# Designing a minibinder against V-type ATP synthase subunit F

The target was V-type ATP synthase subunit F from Chloroflexota.

Target sequence: MSASSIRNMEIAVIGDLELVSALRLAGLRKTYTVQSERHAADDIRKALSECMSDPEVGVVVMLEEFAEMADDAVSHYRQSKSVLPVIVQVPSKRGTRHPDVVAYYKQFSREYLGFDIEL

Starting binder sequence: QDIDEETRKELKEYFKNNPDAKIWLKPVAQILLDEVEKFMKTIKGRKGSMSSLKRHLSNLEKIVFSQ

In silico complex, binder last:
């Protein structure tokens, strides 16, 4: 009877306009757009709380910067030892640490500096 | 399953107006694909519809990696 009940797993997005706009085009419907700099941390905490209480949400995608801004809420969730939802942190357009970002910085270096940087 | 025609037109317009978006979205998609696959292995044996997750990830992969 237990946790083996059937449910529809959705991906929720907590991001800026750019992340949300892109992922909505992929069909993700549970999106939370945070645009206010002054209220960003509170908006992020609210969005995360709504995702955690939504039984249809299995994955939350959020910006790394947002997770840092609401570290208390992310830490509280991790202490709960819940399996769902899984929080996946992704880079923003400006702050990615992924290998493709290295290629992106090489392209910008060529435009600004006139030579490739070696990485 | 497949993205409908109206959505496809919106996607084409989006990437036309945001040509650098794929540079940023590739690592986003790679992270999502990897983490959701790990998540699905973790919940192996649980009852739950994963078709929505797989459909969303397939759409994301098509958007970001197809040419």
């Amino acid at each position: 009877m237990s946790a083996s009940s059937i449910r529809n797993m959705e991906i929720a997005v907590i991001g800026d306009l750019e992340l949300v706009s892109a992922l909505r085009l992929a069909g993700l419907r549970k999106t939370y757009t945070v645009q206010s700099e002054r209220h960003a941390a509170d908006d992020i905490r609210k969005a995360l709380s709504e995702c955690m209480s939504d039984p249809e949400v299995g994955v939350v995608v959020m910006l790394e910067e947002f997770a840092e801004m609401a570290d208390d809420a992310v830490s509280h969730y991790r202490q709960s030892k819940s399996v769902l939802p899984v929080i996946v942190q992704v880079p923003s357009k400006r702050g990615t640490r992924h290998p493709d970002v290295v290629a992106y910085y090489k392209q910008f270096s060529r435009e600004y500096l006139g030579f490739d940087i070696e990485l | 399953q497949d993205i409908d025609e109206e959505t496809r037109k919106e996607l084409k317009e989006y990437f036309k107006n945001n040509p650098d978006a794929k540079i940023w979205l590739k690592p986003v998609a790679q992270i999502l694909l990897d983490e959701v696959e790990k998540f699905m292995k973790t919940i192996k044996g649980r009852k739950g519809s994963m078709s929505s997750l797989k459909r969303h990830l397939s759409n994301l992969e098509k958007i970001v990696f197809s040419q």

Nothing was measured in a laboratory: every structure and effect described here was a computed prediction.

## The edges of the three helices

The first step changed binder Thr7 to Arg in helix 1, where the threonine had only grazed target Leu25. Predicted affinity stayed about level, and the starting design remained the current lead. Arginine lay against target Leu25 and Gly27, but the binder shifted, and its Trp24 lost hydrogen bonds to the backbone of target Pro91 and Ser92. Gains and losses may have offset each other.

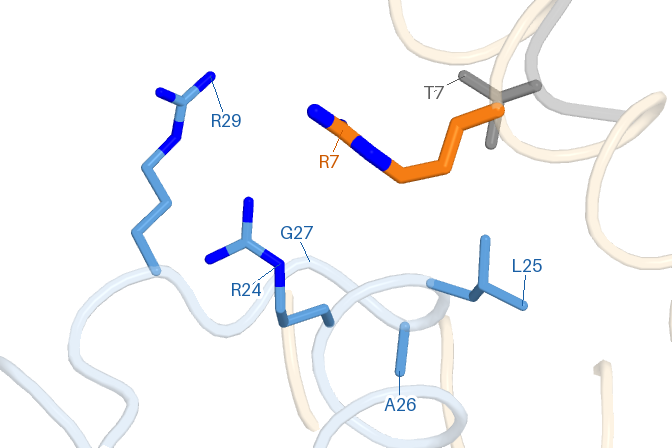
Thr7 to Arg, with the old binder laid onto the new pose, the old side chain in gray, the new one in orange and target residues, including Leu25 and Gly27, in blue. Only one of the repeated predictions is pictured each time, with dashes for its possible hydrogen bonds; the text counts only contacts that most of the models share.

In helix 2, Ile23 to Leu replaced a binder residue with no stable target contact. The predicted effect was neutral, and the replacement was not kept. The pose moved and leucine just brushed target Thr96, probably too lightly to matter.

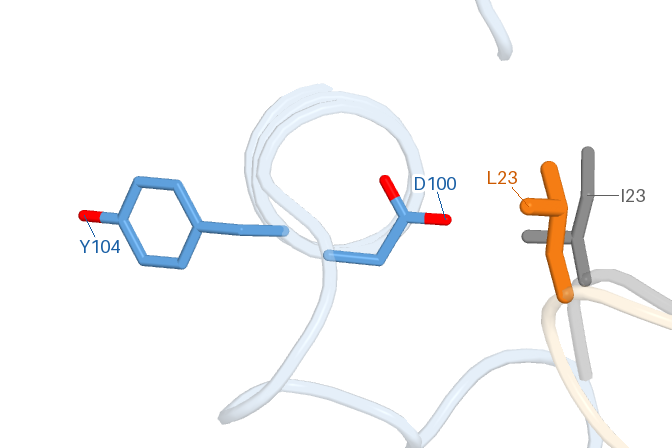
Ile23 to Leu, with target Asp100 and Tyr104.

Binder Leu57 to Pro altered a helix 3 residue in faint contact with target Ile11. It was expected neither to help nor to hurt, so leucine stayed. In a shifted pose, proline rested against target Ile11 and the binder's N-terminal region gained contacts with target Ser21, Arg24 and Leu25. Proline usually strains a helix, and these gains may have balanced such a cost.

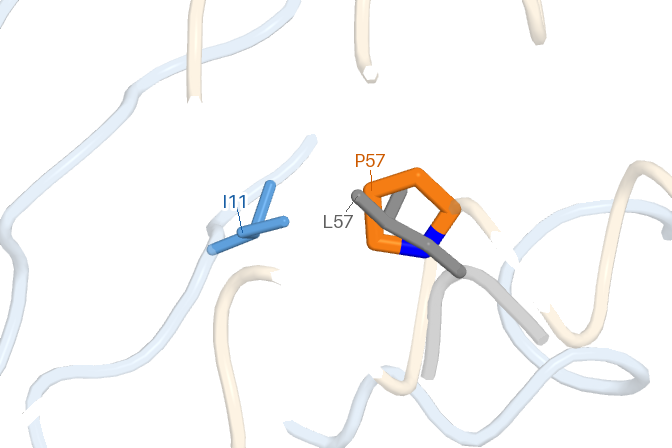
Leu57 to Pro, with target Ile11.

## Helix 2 and the loop before it

The next step changed binder Ile31 to Leu, at a helix 2 position that sat against target Val90. Predicted affinity fell, and isoleucine was retained. The variant could not be placed reliably on the target, leaving no new contacts to interpret. Since both side chains are hydrophobic and equal in size, the fit against target Val90 may have depended on where the side chain branched.

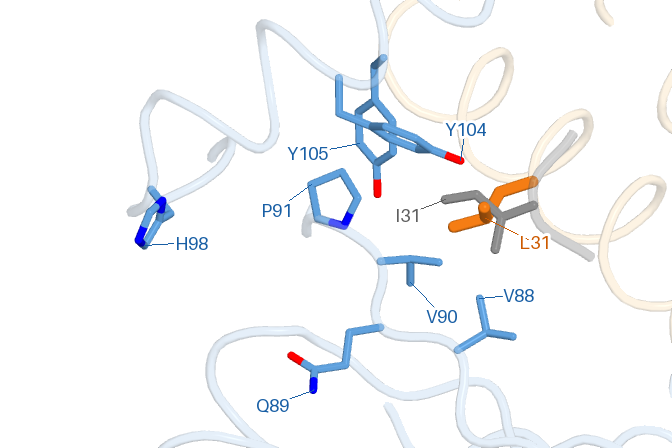
Ile31 to Leu, with target residues including Val88, Val90 and Tyr105.

Its neighbor in the binder, which had no lasting contact with the target, was changed from Gln30 to Ser. This left predicted affinity about where it was, and the current lead stood. Although the pose shifted, serine did not engage the target either, suggesting that this side chain contributed little to the interface.

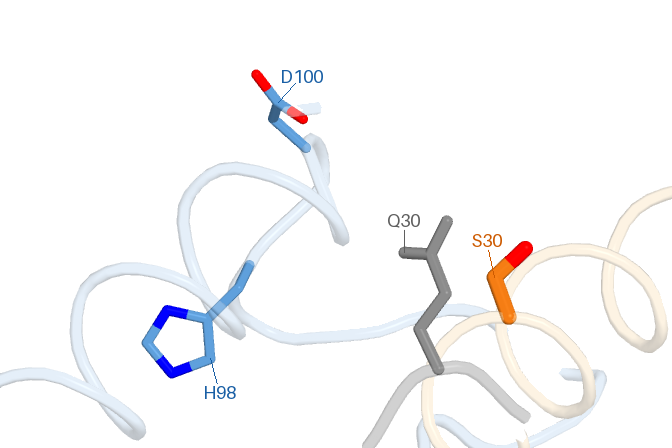
Gln30 to Ser, with target His98 and Asp100.

In the binder loop before helix 2, Asp20 to Thr removed a negative charge that had no consistent partner on the target. The predicted effect was negligible, and aspartate stayed. Threonine found no partner either. The binder shifted and its Trp24 again lost the hydrogen bonds to target Pro91 and Ser92, a sign that those bonds might be dispensable.

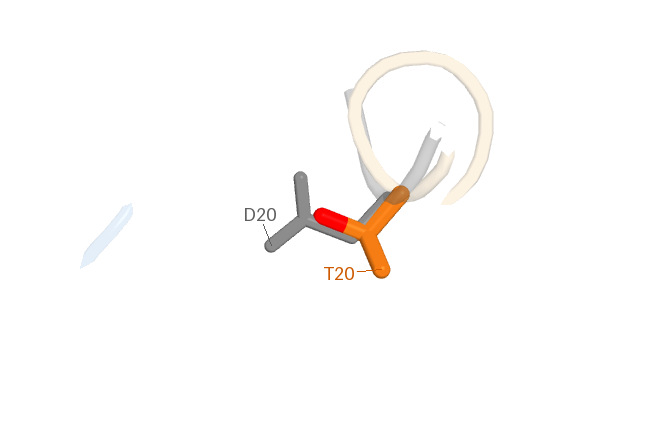
Asp20 to Thr, with the old binder laid onto the new pose and no target residue near enough to draw.

Binder Leu32 to His changed a helix 2 residue nestled against Val61 and Val88 on the target's strands. The replacement was expected to hurt badly and was dropped. No trustworthy pose emerged. The valines offered a nonpolar surface, where a polar imidazole ring would probably have given up water without finding hydrogen bonds in return.

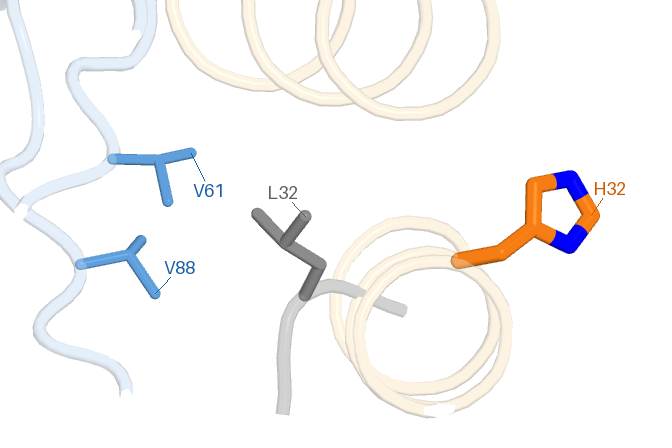
Leu32 to His, with the variant laid onto the earlier pose beside target Val61 and Val88.

One helical turn earlier, binder Val28 to Ala shortened a side chain that touched target Val90 and Pro91. The predicted effect was negative, so the starting design remained the current lead. The variant's position on the target was uncertain. Removing valine's methyl groups plausibly left a gap in the hydrophobic packing along this face of helix 2.

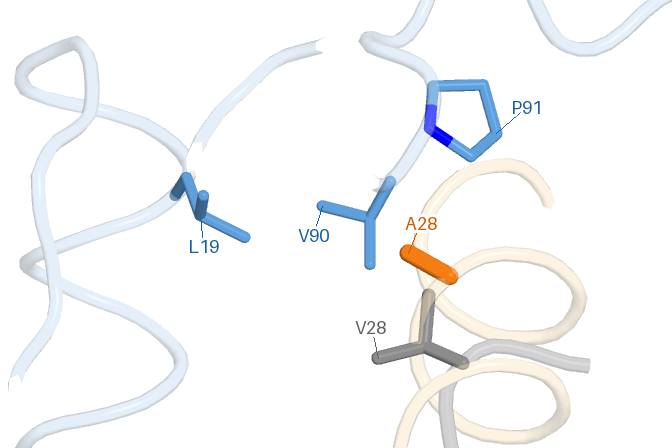
Val28 to Ala, with target Leu19, Val90 and Pro91.

## Helix 3 and the tryptophan site

In helix 3, binder Leu53 to Ile reshaped a side chain lying against target Met9 and Ile11. Predicted affinity rose sharply, and this variant became the current lead. Isoleucine preserved those contacts and also reached target Glu10. As the pose shifted, binder His56 gained a hydrogen bond to the backbone of target Gly27, while binder Trp24 picked up target Ala22 and lost its bond to target Ser92. Branching nearer the backbone may have seated helix 3 more snugly against the target's strand.

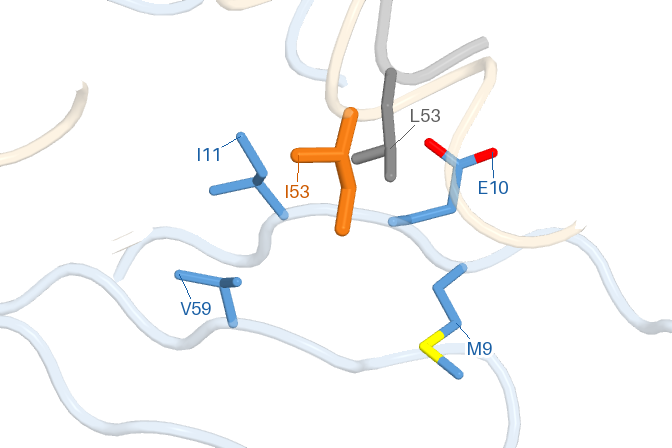
Leu53 to Ile, with target Met9, Glu10, Ile11 and Val59.

With Ile53 in place, the next replacement was binder Asn59 to Asp, also in helix 3. The asparagine had touched target Ala26 and formed a hydrogen bond to its backbone. Predicted affinity fell steeply, and asparagine was kept. There was no dependable pose for the variant. Asparagine's amide can donate a hydrogen bond to a backbone carbonyl, whereas charged aspartate cannot, so the replacement probably traded a bond for an unfavorable negative charge.

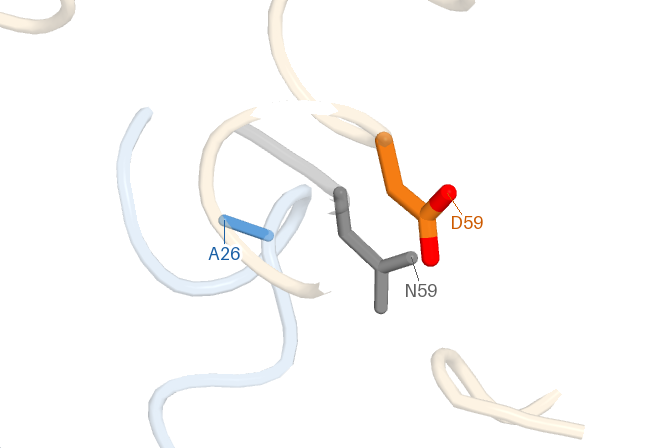
Asn59 to Asp, with target Ala26.

Binder Trp24 to Gly removed a helix 2 side chain that contacted target Glu18, Leu19, Ala22, Ser92, Lys93 and Thr96, with a hydrogen bond to the backbone of target Pro91. The predicted effect was strongly negative, and the current lead was unchanged. The prediction gave no convincing arrangement of the complex. The indole had bridged a target helix and the stretch following Pro91, and losing that broad surface was the likely cause. Glycine's flexibility may also have weakened helix 2.

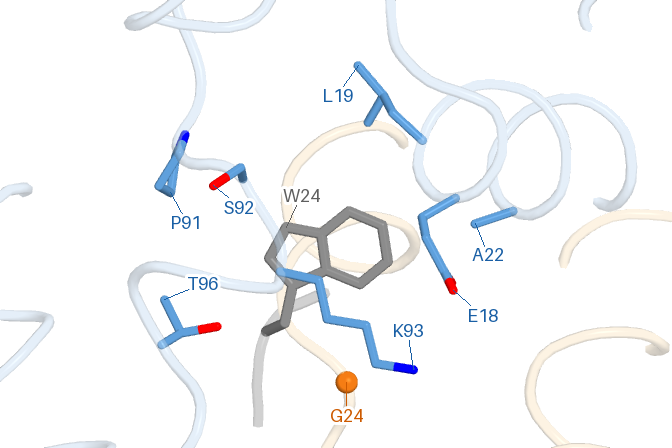
Trp24 to Gly, with the variant laid onto the earlier pose among target residues including Leu19, Ala22, Pro91 and Lys93.

## The ends of helix 2 and the loop after it

Binder Arg46 to Pro changed a residue in the loop between helices 2 and 3 that had no regular target contact at this stage. Predicted affinity hardly moved, and arginine stayed. Proline also lacked a stable contact, though binder Phe39 now reached target Gly58 and binder Ile43 reached target Leu84. The loop apparently tolerated a stiffer residue without benefiting from it.

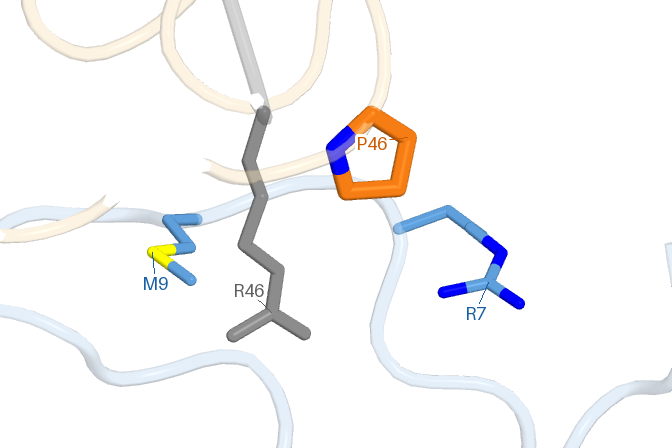
Arg46 to Pro, with target Arg7 and Met9.

Near the start of helix 2, binder Ile23 to Ala trimmed a side chain that still had no firm contact with the target. This was expected to make little difference and was not adopted. Alanine made no lasting contact, and elsewhere binder Ile63 parted from target Leu25. Together with the earlier leucine, the result suggested that neither the shape nor the bulk of isoleucine mattered much here.

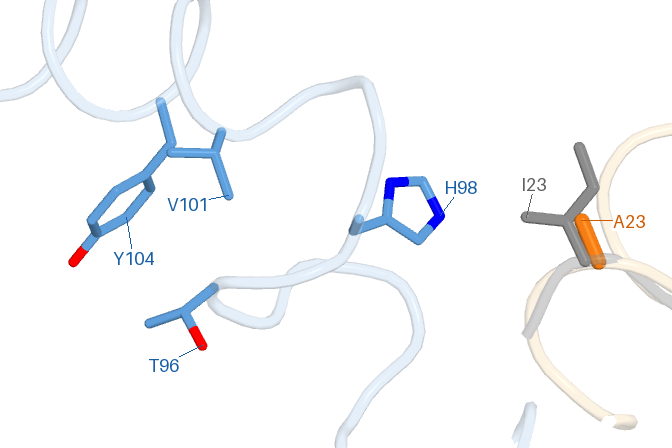
Ile23 to Ala, with target Thr96, His98, Val101 and Tyr104.

Toward the other end of that helix, binder Phe39 to Lys replaced a ring resting on target Val59, Leu84 and Val86. The predicted effect was neutral, and the current lead kept phenylalanine. Lysine held on to target Val86 alone, but binder Ile43 met target Leu84, binder Lys47 met target Met9 and binder Pro27 met target Pro91. Those contacts, along with lysine's own hydrocarbon stem, may have compensated for the missing ring.

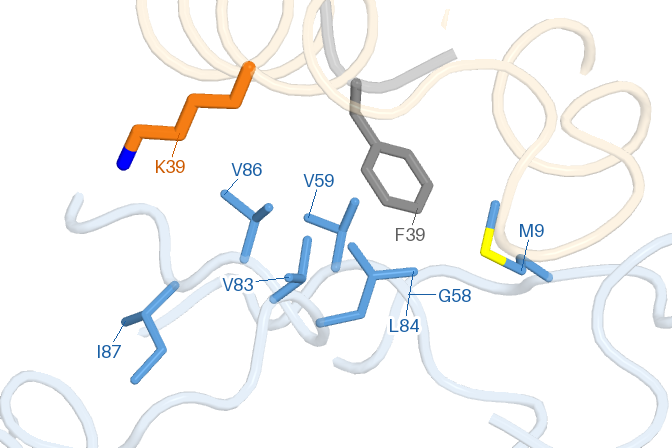
Phe39 to Lys, with target residues including Val59, Leu84 and Val86.

## The surfaces around target Leu25 and Pro91

In helix 1, binder Leu11 to Ile altered a residue that leaned on target Leu25. The replacement was expected to help greatly, and it joined Ile53 in the current lead. Isoleucine touched the same target leucine, and the only added contact was between binder Pro27 and target Tyr105. A subtle change in how the helices sat together was possible, but the contacts did not explain so large a gain.

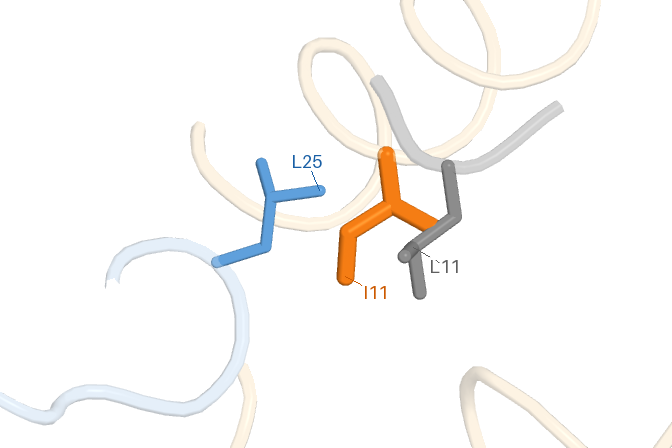
Binder Leu11 to Ile, with target Leu25.

The following step changed binder Pro27 to Val in helix 2, where proline now touched target Tyr105. Predicted affinity fell, so proline was retained. Valine kept that contact and added target Pro91, Ile117 and Leu119. However, the pose shifted: binder Tyr14 left target Leu25 and formed a hydrogen bond to target Lys93, while binder Trp24 lost target Thr96. The wider local contact may have come at the expense of a better fit elsewhere.

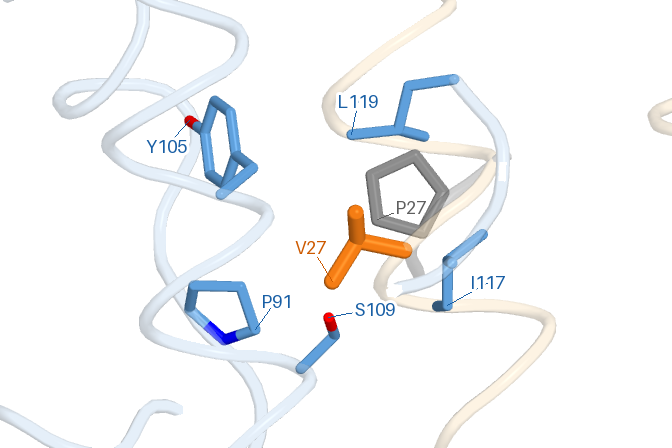
Pro27 to Val, with target Pro91, Tyr105, Ser109, Ile117 and Leu119.

Binder Trp24 to Gly was then tried in the current lead carrying Ile11 and Ile53. Tryptophan still lay among target Glu18, Leu19, Ala22, Ser92, Lys93 and Thr96 and bonded to the backbone of target Pro91. Once again predicted affinity fell a long way, and the replacement was discarded. No reliable pose was found, and the gain from binder Ile11 seemingly could not cover for the loss of the indole.

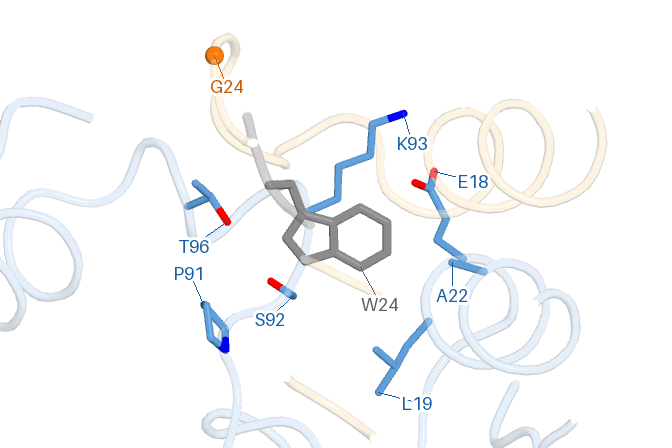
Trp24 to Gly, with this variant overlaid on the earlier pose beside target residues including Glu18, Pro91, Ser92 and Thr96.

Binder Gln30 to Asp put a negative charge at a helix 2 position that had no settled target contact. Predicted affinity was essentially unchanged, and glutamine stayed. Like serine before it, aspartate did not engage the target. Binder Ser49 lost a backbone hydrogen bond with target Arg7, and binder Pro27 lost target Tyr105. That made the Pro27 contact an unlikely sole explanation for the gain from binder Ile11.

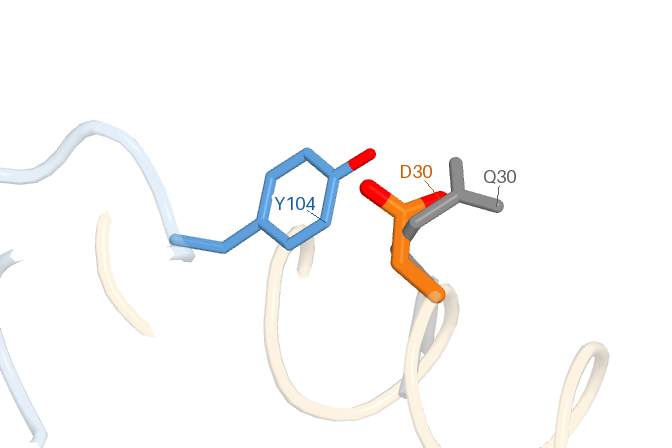
Gln30 to Asp, with target Tyr104.

In helix 3, binder Ile63 to Leu changed a side chain that covered target Leu25 and Ala26. The predicted effect was negative, and the current lead kept isoleucine. Leucine still met target Leu25 but no longer Ala26, while binder Ser51 gained a hydrogen bond to target Asn8. Moving the branch probably loosened the fit at the end of the target helix by more than the distant bond could repay.

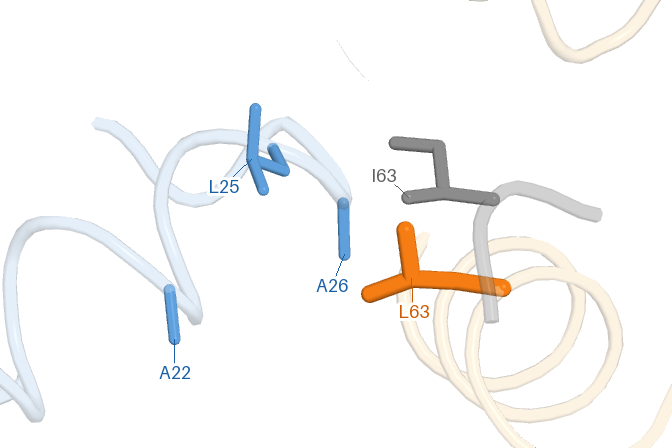
Ile63 to Leu, with target Ala22, Leu25 and Ala26.

## The whole interface

The best design carried Leu53 to Ile and Leu11 to Ile. Its predicted affinity was far above that of the starting design, and its interface was modelled with confidence.

Final binder sequence: QDIDEETRKEIKEYFKNNPDAKIWLKPVAQILLDEVEKFMKTIKGRKGSMSSIKRHLSNLEKIVFSQ

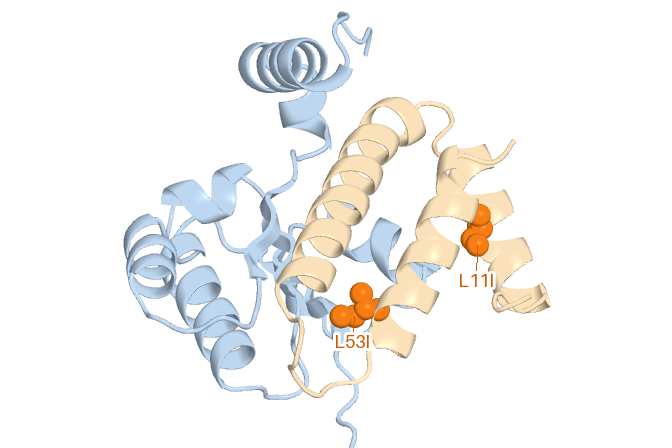
The final complex, with the target in pale blue, the binder in pale orange and the side chains that differ from the start, Ile11 and Ile53, as orange spheres.

## What this target wants from a binder

The predictions favored a closely fitted hydrophobic face on binder helix 2: a large aromatic residue at Trp24 between target Leu19 and Lys93, Val28 and Ile31 against target Val90, and nonpolar Leu32 against target Val61 and Val88. The tryptophan's packing appeared to matter more than its hydrogen bonds.

On helices 1 and 3, they favored isoleucine over leucine at binder positions 11 and 63, both against target Leu25, and at position 53, beside target Met9 to Ile11. Binder position 59 fared better with a neutral amide able to donate a hydrogen bond to the backbone of target Ala26.

The binder replacements to avoid, by these predictions, were glycine at 24, alanine at 28, leucine at 31 or 63, histidine at 32, aspartate at 59 and, despite its extra contacts, valine at 27. Binder positions 7, 20, 23, 30, 39, 46 and 57 tolerated the replacements tried without a clear benefit. Both large predicted gains came from changing the shape of a hydrophobic side chain already at the interface while keeping its size.